Student: The target is a TetR/AcrR family transcriptional regulator from Actinomycetes, and the binder is a 93-residue minibinder.

Target sequence: MSANDTSTPRRTIGRPGPAEDGRLAILEAAGRAFASRGYLATSIDAIADELGATKGRVYHYYRGKAEIFLDVVVSGMIELIEEIAPLASGSGTPPERMYAMAHRHAELMMIHHGPQRVSVQAVEMRTVPEIRVHSDLLDEVLELRRRYERLFVATVEQGIETGDFDVLDAGLAVKSALGSLNWIPIWYSPDRSETDDVPRVAAAFATFIVNGLRKRS

Starting binder sequence: SEVLRILDEIERAIADPGDGSGLIEAFEKAVYSREHALARYAYMSAGRLFADDPEILRRVHDSGRRVVREAYGMEDPTDEEVDAFLARVAQPI

Predicted starting complex, target first:
Amino acid sequence: MSANDTSTPRRTIGRPGPAEDGRLAILEAAGRAFASRGYLATSIDAIADELGATKGRVYHYYRGKAEIFLDVVVSGMIELIEEIAPLASGSGTPPERMYAMAHRHAELMMIHHGPQRVSVQAVEMRTVPEIRVHSDLLDEVLELRRRYERLFVATVEQGIETGDFDVLDAGLAVKSALGSLNWIPIWYSPDRSETDDVPRVAAAFATFIVNGLRKRS
Amino acid sequence: SEVLRILDEIERAIADPGDGSGLIEAFEKAVYSREHALARYAYMSAGRLFADDPEILRRVHDSGRRVVREAYGMEDPTDEEVDAFLARVAQPI
Repeated sequence: MSANDTSTPRRTIGRPGPAEDGRLAILEAAGRAFASRGYLATSIDAIADELGATKGRVYHYYRGKAEIFLDVVVSGMIELIEEIAPLASGSGTPPERMYAMAHRHAELMMIHHGPQRVSVQAVEMRTVPEIRVHSDLLDEVLELRRRYERLFVATVEQGIETGDFDVLDAGLAVKSALGSLNWIPIWYSPDRSETDDVPRVAAAFATFIVNGLRKRS
Repeated sequence: SEVLRILDEIERAIADPGDGSGLIEAFEKAVYSREHALARYAYMSAGRLFADDPEILRRVHDSGRRVVREAYGMEDPTDEEVDAFLARVAQPI
């Protein structure tokens, strides 16, 4: 057999039963490392240390930290879409659906603080040369962000059509809403926050956003 | 790209779920492609969309056990073990 049998999945080390997924384990470790240290200060060694593995294990899947970073962002965007898409297409009026979507997004910014902070970093990392050479992955990130944004825009547009919302430009209103929500990981500190802060902050942001969209009577 | 193609398949299958076969197909493609976040999205969506259809859910669970065993070498996985594996995210607390 050759030195690497790529047809056989890697086994999970230290966990009886479930199959090892080395790529997912690397993404989990890299997400924590990027969140705590930032992209520039994180090395492949730091990711390997977080994983409890060697650099060789990381290099089996990735050519460098830029590729890992973008893959963390891609995975995080898909996870956000999974959480929000059912709410966008769910029951309720457009204001109720928009409230649920904004509320859940805010919760995720606080509960999954590390990976979401990484996603916010990615917006500014587009100009970094190491990132720009992975143009296909960067295009995936940008398209996933566009699809995620469209979930909110469609909900706002439906509310305009029903007469519940009145804004000049649904796209700009959503950029304002998501801008405020996506800033949460920058100021929110899970280590210093009480458990009750998550529902309170999420309700405050969702209420503000929906009230900003409402048609005035 | 492979990520966006699979995502398109998932989204189409959610919009027109039918008997669940489209969503199961997208899930299996995501597993064999090692696209864990997409596999999770397809699998969780199937669980949600077909919550009241035990026959479709059985096919979803059968698919999960088979493809996780084949792609990741999980020995004789239970549905609970498959669910726990697929519930992993890149966003730890």

Nothing discussed here has been made or tested in a laboratory; the structures and the binding effects alike are computed predictions. The first variant puts threonine in place of Val3. That residue sits in the binder's first helix and rests against the target's Glu140. What does the change do?

Tutor: Predicted binding is reduced, so the starting design remains the incumbent. Thr3 makes only marginal contact with the target's Val74, Ile78 and Glu140, and the whole pose shifts. Binder residues Tyr72 and Val89 gain contact with the target's Leu24, and the backbone of Ala90 hydrogen-bonds to Glu28. In exchange, binder Glu35 loses its salt bridge with Arg23, and binder Arg88 loses both Leu24 and its salt bridge with Glu28. Threonine is more polar than valine, which may suit this contact less well.

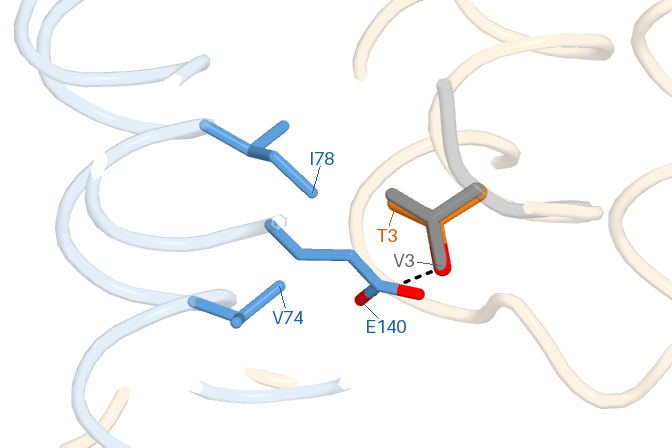
Threonine in place of the binder's Val3, with the old side chain in gray, the new one in orange and the target's Val74, Ile78 and Glu140 in blue. These views use one predicted model apiece and draw its polar contacts as dashes; the text follows the consensus of the predictions, so the two can differ.

Student: The next variant has two changes: phenylalanine in place of Leu4 and methionine in place of Arg40. Leu4, in the first helix, lies against the target's Glu140, Glu143 and Leu144. Arg40, in the third helix, touches Glu82 and forms a salt bridge with it. How does the pair fare?

Tutor: It is predicted to bind much more weakly, and the incumbent stays. Neither new side chain can be placed reliably against the target. Methionine has no charge to offer Glu82, which may be part of the problem, but the two changes came together and the blame can't be divided.

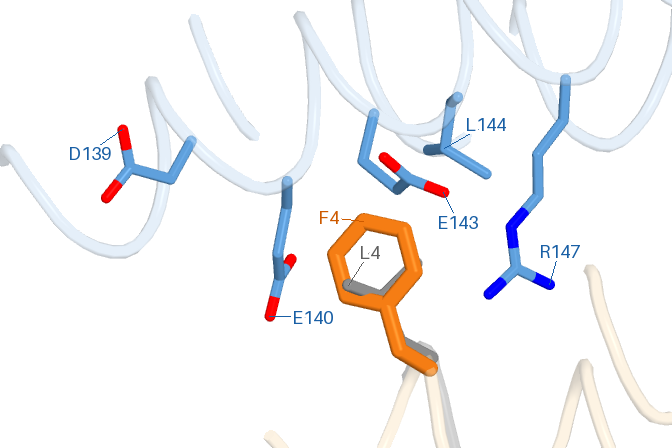
Phenylalanine in place of the binder's Leu4, laid onto the earlier design's pose, with the target's Asp139, Glu140, Glu143, Leu144 and Arg147.

Student: Now Leu4 alone, with glutamate in its place. The leucine still has Glu140, Glu143 and Leu144 around it. Does a charged residue work there?

Tutor: The change is predicted to be strongly deleterious, and it isn't kept. The model gives no dependable placement for Glu4. A likely reason is charge: the new side chain is negative, and so are two of the three target residues that leucine touched.

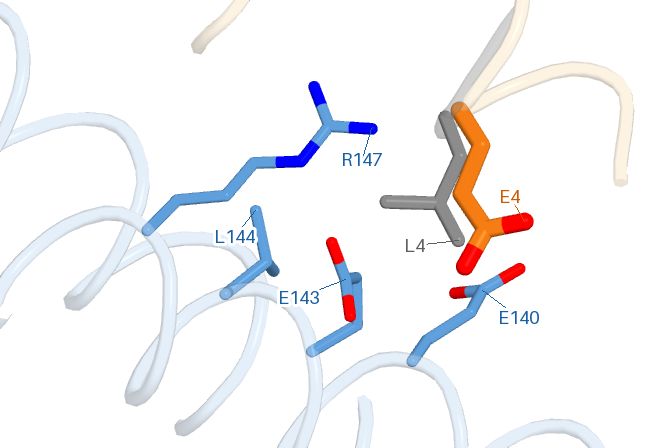
Glutamate in place of the binder's Leu4, laid onto the earlier design's pose, with the target's Glu140, Glu143, Leu144 and Arg147.

Student: Next, histidine in place of Val3 together with phenylalanine in place of Leu4. In the incumbent, Val3 touches Glu140, while Leu4 touches Glu140, Glu143 and Leu144.

Tutor: The modelled interface deteriorates badly, so neither change is carried forward. Both new residues lack a trustworthy position. Phenylalanine is bulkier than leucine and may not fit, though the histidine beside it keeps that from being a clean test.

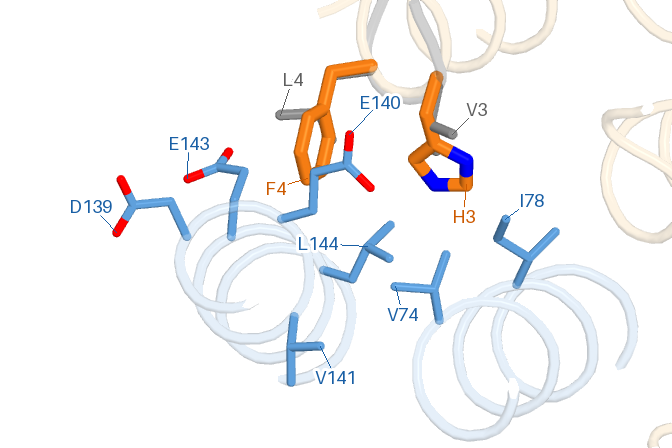
Histidine in place of the binder's Val3 and phenylalanine in place of its Leu4, laid onto the earlier design's pose, with the target's Val74, Ile78, Asp139, Glu140, Val141, Glu143 and Leu144.

Student: At the other end of the binder, phenylalanine replaces Arg88 and glutamate replaces Gln91. Arg88, in the fifth helix, touches the target's Leu24 and forms a salt bridge with Glu28. Gln91, in the closing loop, has no steady contact.

Tutor: Together they are expected to hurt binding, and the incumbent is unchanged. The pose moves. Phe88 keeps Leu24 and adds Arg15, and Glu91 forms a salt bridge with Arg15. The salt bridge to Glu28 is gone, however, since phenylalanine carries no charge; that loss may outweigh the gains.

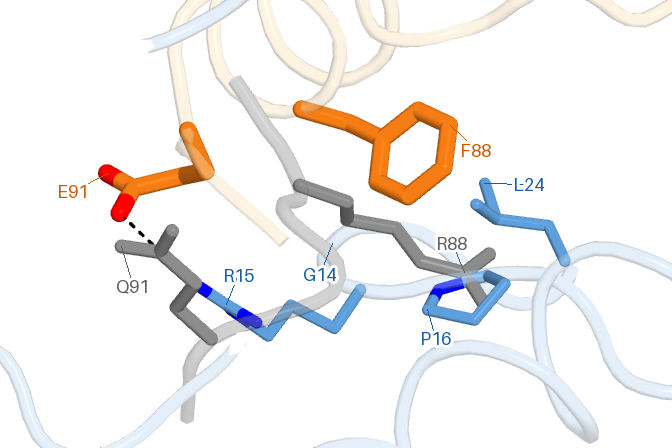
Phenylalanine in place of the binder's Arg88 and glutamate in place of its Gln91, with the old binder laid onto the new pose and the target's Gly14, Arg15, Pro16 and Leu24.

Student: Then aspartate in place of Met44 and aspartate in place of Glu75. Met44, in the third helix, only grazes the target's Glu82. Glu75, in the fourth, makes similarly slight contact with Arg11.

Tutor: Predicted binding is sharply reduced, and the pair is dropped. Neither aspartate has a position the model can vouch for. At 44, a negative side chain would face the negative Glu82, a plausible cause, but the change at 75 came along with it.

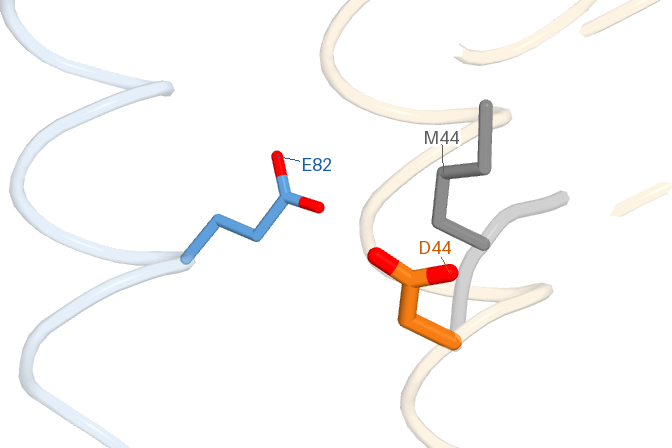
Aspartate in place of the binder's Met44, with the target's Glu82.

Student: What about leucine in place of Val89? This fifth-helix residue has no steady contact with the target.

Tutor: The variant is predicted to bind more weakly, so valine stays. Leu89 makes slight contact with the target's Leu24 as the pose shifts. Binder Arg34 picks up Asp21, including a salt bridge, but binder Arg88 loses Leu24 and its salt bridge with Glu28. The larger side chain may disturb its neighbour Arg88.

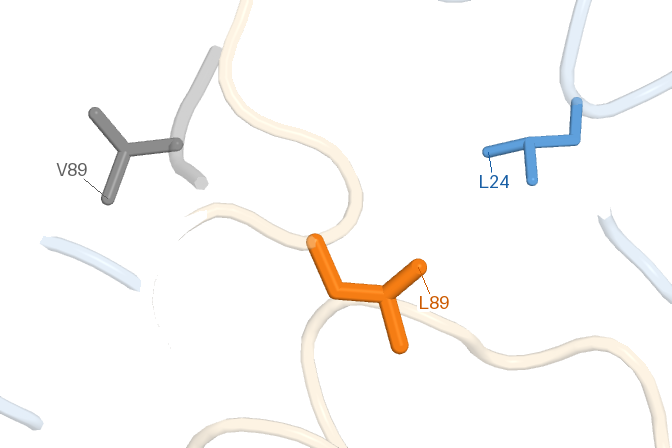
Leucine in place of the binder's Val89, with the old binder laid onto the new pose and the target's Leu24.

Student: Back to the third helix, with methionine in place of Tyr41. The tyrosine lies against the target's Ile81 and Glu82.

Tutor: This single change is predicted to be strongly deleterious, and the incumbent holds. Met41 keeps its contact with Glu82 but loses Ile81. Methionine has no aromatic ring, and that broad surface may be what the site uses.

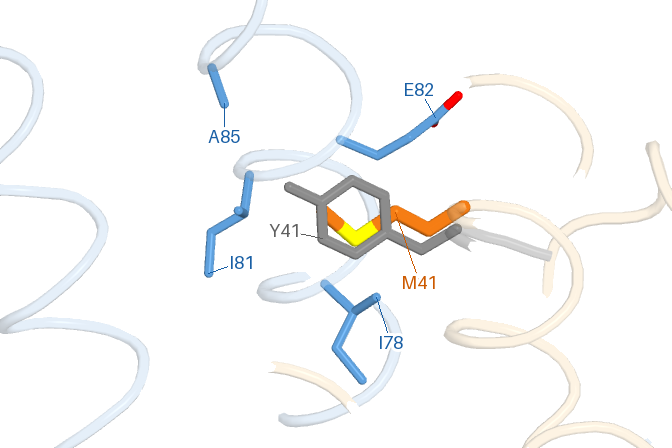
Methionine in place of the binder's Tyr41, with the target's Ile78, Ile81, Glu82 and Ala85.

Student: The same position again, now glycine in place of Tyr41, with leucine in place of Phe85. Tyr41 still touches Ile81 and Glu82; Phe85, in the fifth helix, lightly touches the target's Ala19.

Tutor: The modelled interface is much worse, and both changes are left behind. No reliable placement emerges for either residue. Glycine has no side chain with which to replace tyrosine's contacts, but the share due to leucine at 85 is unknown.

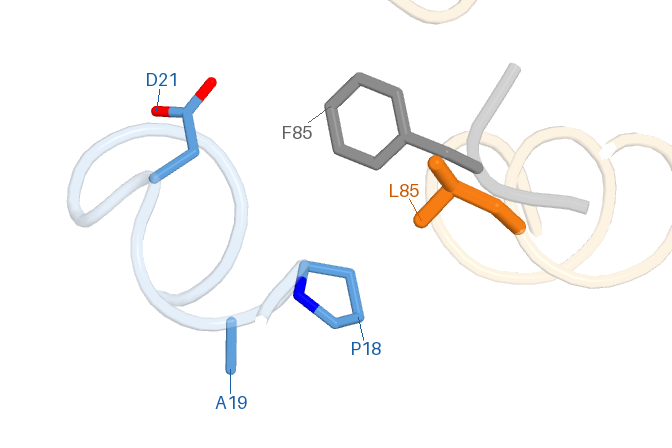
Leucine in place of the binder's Phe85, with the target's Pro18, Ala19 and Asp21.

Student: Another pair: alanine in place of Leu7 and asparagine in place of Tyr72. Leu7, in the first helix, rests on the target's Arg147, and Tyr72, in the fourth, on Asp21.

Tutor: Binding is predicted to drop steeply, so the incumbent keeps both originals. The model can't settle either new residue against the target. Both replacements are smaller and offer less surface for contact, though which one matters more can't be told.

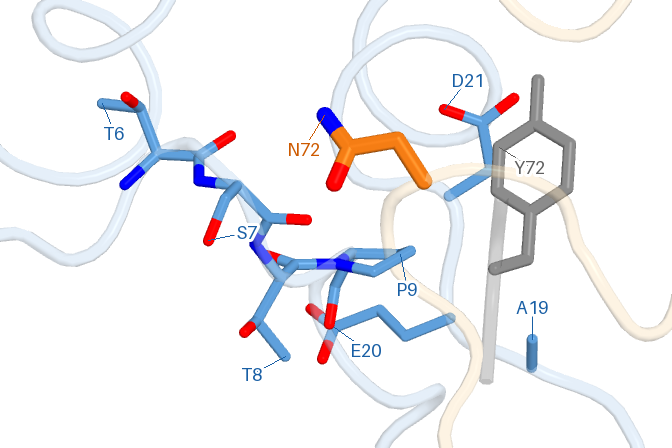
Asparagine in place of the binder's Tyr72, laid onto the earlier design's pose, with the target's Thr6, Ser7, Thr8, Pro9, Ala19, Glu20 and Asp21.

Student: Now arginine in place of Met44, the residue that only grazes Glu82.

Tutor: Predicted binding is improved, and this variant becomes the new incumbent. Arg44 forms a salt bridge with the target's Glu82, and the pose shifts somewhat. Opposite charges probably account for the gain: arginine is positive, glutamate negative.

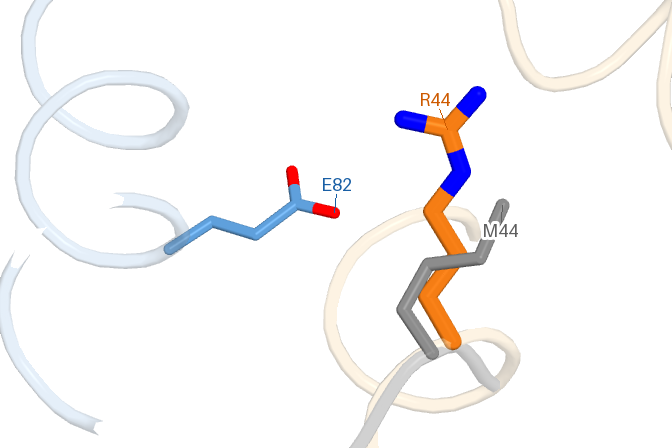
Arginine in place of the binder's Met44, with the target's Glu82.

Student: On that new incumbent, serine replaces Leu4 and glutamate replaces Thr78. Leu4 now touches the target's Glu143 and Leu144; Thr78, in a loop, has no steady contact.

Tutor: The pair is expected to hurt badly, and the Arg44 design remains the incumbent. Ser4 has only slight contact with Glu143 and Arg147, Glu78 has none that is steady, and the pose shifts. Serine is small and polar, so it probably replaces leucine's greasy contact poorly, but the second change clouds the verdict.

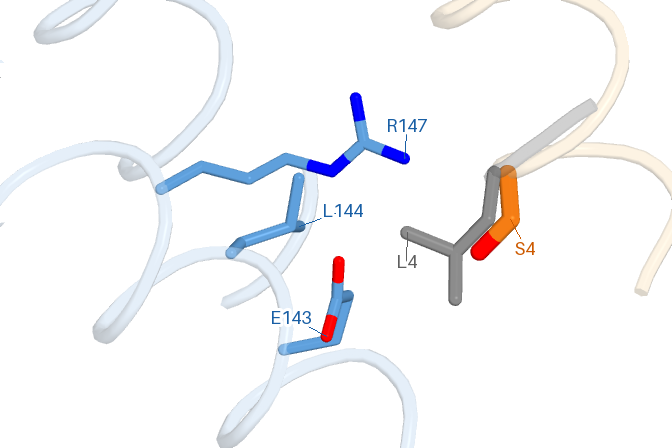
Serine in place of the binder's Leu4, with the target's Glu143, Leu144 and Arg147.

Student: Next, alanine in place of Asp8 and aspartate in place of Glu81. Asp8, in the first helix, has a salt bridge with the target's Arg147. Glu81, in the fifth, has no steady contact.

Tutor: Much weaker binding is predicted, and neither change is adopted. Ala8 just reaches Arg147, and Asp81 still finds no steady partner. The pose shifts: binder Pro92 gains Glu79 and Ile93 gains Leu27 and Glu28, while Ala37 loses Ser75 and Arg88 loses its salt bridge with Glu28. Alanine's lack of charge may explain part of this, since it can't pair with Arg147.

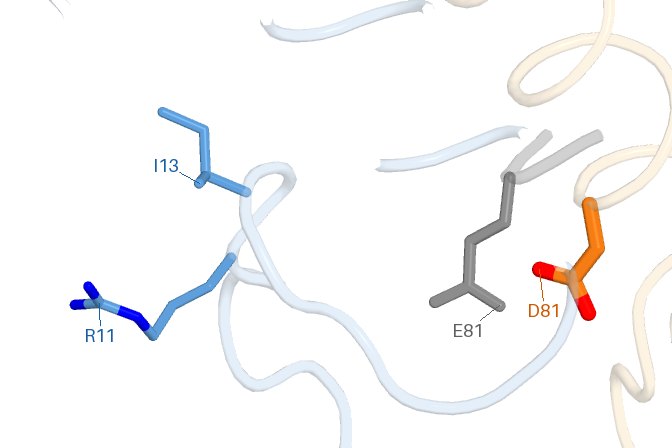
Aspartate in place of the binder's Glu81, with the target's Arg11 and Ile13.

Student: Proline in place of Arg48, then. The arginine sits in the third helix and touches the target's Pro86.

Tutor: Predicted binding is essentially unchanged, so the incumbent stays as it is. Pro48 has no steady contact, but the pose shifts and binder Ile93 gains Leu24, Leu27 and Glu28. Those new contacts may offset the lost one.

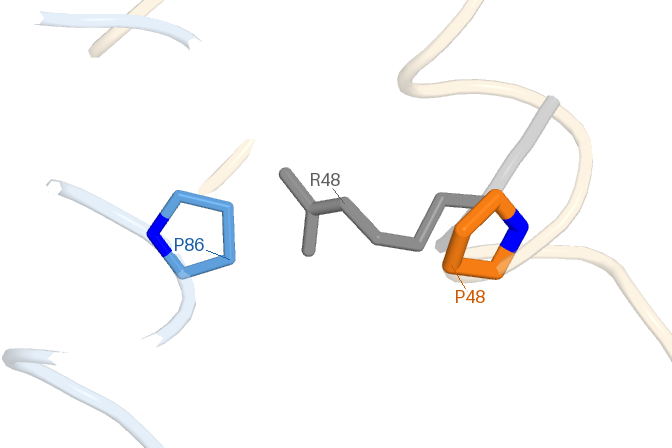
Proline in place of the binder's Arg48, with the target's Pro86.

Student: The next variant has phenylalanine in place of Leu38 and leucine in place of Glu75. Leu38, in the third helix, touches the target's Ile78; Glu75 has no steady contact in this incumbent.

Tutor: It is predicted to bind more weakly and is not carried forward. Yet Phe38 keeps Ile78, and Leu75 gains contact with Arg11, Gly17 and Pro18, plus a hydrogen bond from its backbone to Arg11. The side chain of binder Arg88 also hydrogen-bonds to the backbone of Ala19. The contacts don't explain the result.

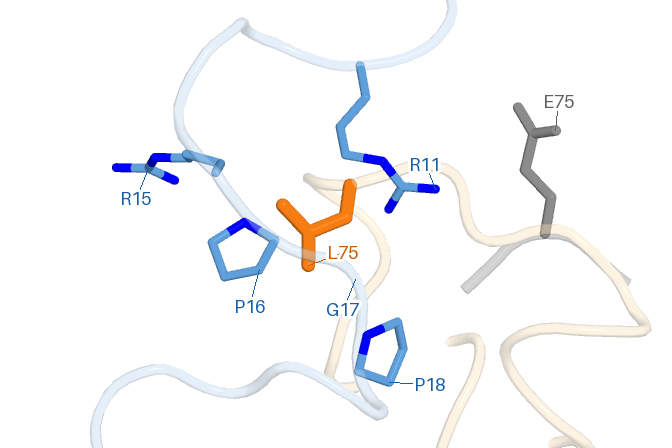
Leucine in place of the binder's Glu75, with the old binder laid onto the new pose and the target's Arg11, Arg15, Pro16, Gly17 and Pro18.

Student: Two changes in the fifth helix: glutamine in place of Glu81 and lysine in place of Arg88. Glu81 has no steady contact. Arg88 touches the target's Leu24 and Glu28, with a salt bridge to the latter.

Tutor: The pair is predicted to be beneficial, and this variant becomes the incumbent, still with Arg44. Gln81 now touches Gly17. Lys88 keeps Leu24 and the salt bridge with Glu28, and adds Ala19; binder Ile93 gains Leu108. Lysine preserves the positive charge that Glu28 can pair with, but the gain can't be assigned to either change alone.

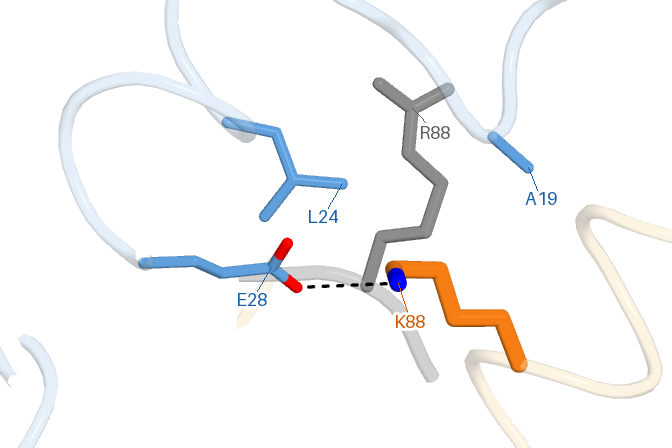
Lysine in place of the binder's Arg88, with the old binder laid onto the new pose and the target's Ala19, Leu24 and Glu28.

Student: On this incumbent, aspartate replaces Arg40, which touches the target's Glu82 and forms a salt bridge with it.

Tutor: The change is predicted to be strongly deleterious, and arginine stays. Asp40 has no placement the model supports. It reverses the charge, so a negative side chain would meet a negative one, the likely reason for the loss.

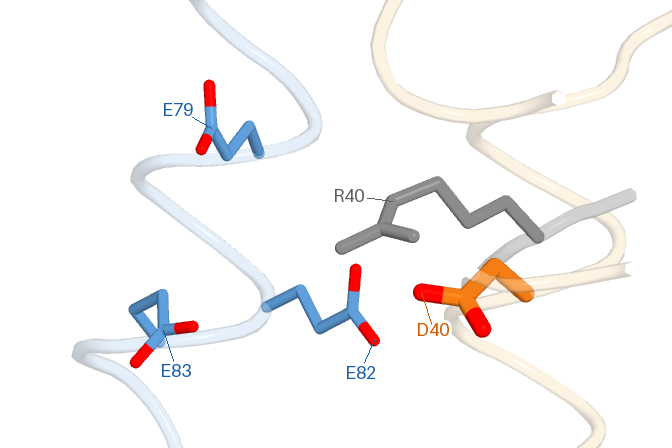
Aspartate in place of the binder's Arg40, with the target's Glu79, Glu82 and Glu83.

Student: Which design ends up best overall?

Tutor: The one with arginine at 44, glutamine at 81 and lysine at 88. It is predicted to bind more tightly than the starting design, and its modelled interface is confident.

Final binder sequence: SEVLRILDEIERAIADPGDGSGLIEAFEKAVYSREHALARYAYRSAGRLFADDPEILRRVHDSGRRVVREAYGMEDPTDEQVDAFLAKVAQPI

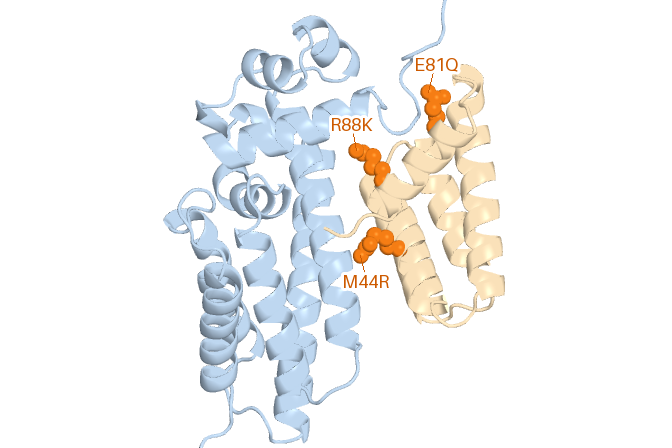
The whole final complex, with the target in pale blue, the binder in pale orange and the side chains that differ from the start as orange spheres.

Student: So what does this target want from a binder?

Tutor: The predictions favor matching its charges and keeping the greasy contacts between them. The target's Glu82 calls for positive side chains: binder Arg40 and Arg44 both pair with it, and aspartate at 40 is strongly disfavored. Glu28 seems to want a positive residue at 88, where lysine serves, though both variants there carried a second change.

On the first helix, Leu4 is best kept. Glutamate alone is very costly there, and phenylalanine and serine did badly too, though always with company. Val3 is preferred over threonine. Asp8 pairs with the target's Arg147, and Leu7 rests on it; replacing either coincided with a large predicted loss, but never in isolation.

On the third helix, Tyr41 should stay aromatic as far as these predictions go, since even methionine costs a lot. Position 48 looks tolerant, at least of proline. Val89 shows that a residue with no steady contact can still matter, and Leu75 that added contacts don't guarantee better predicted binding. Above all, avoid placing negative side chains against the target's glutamates.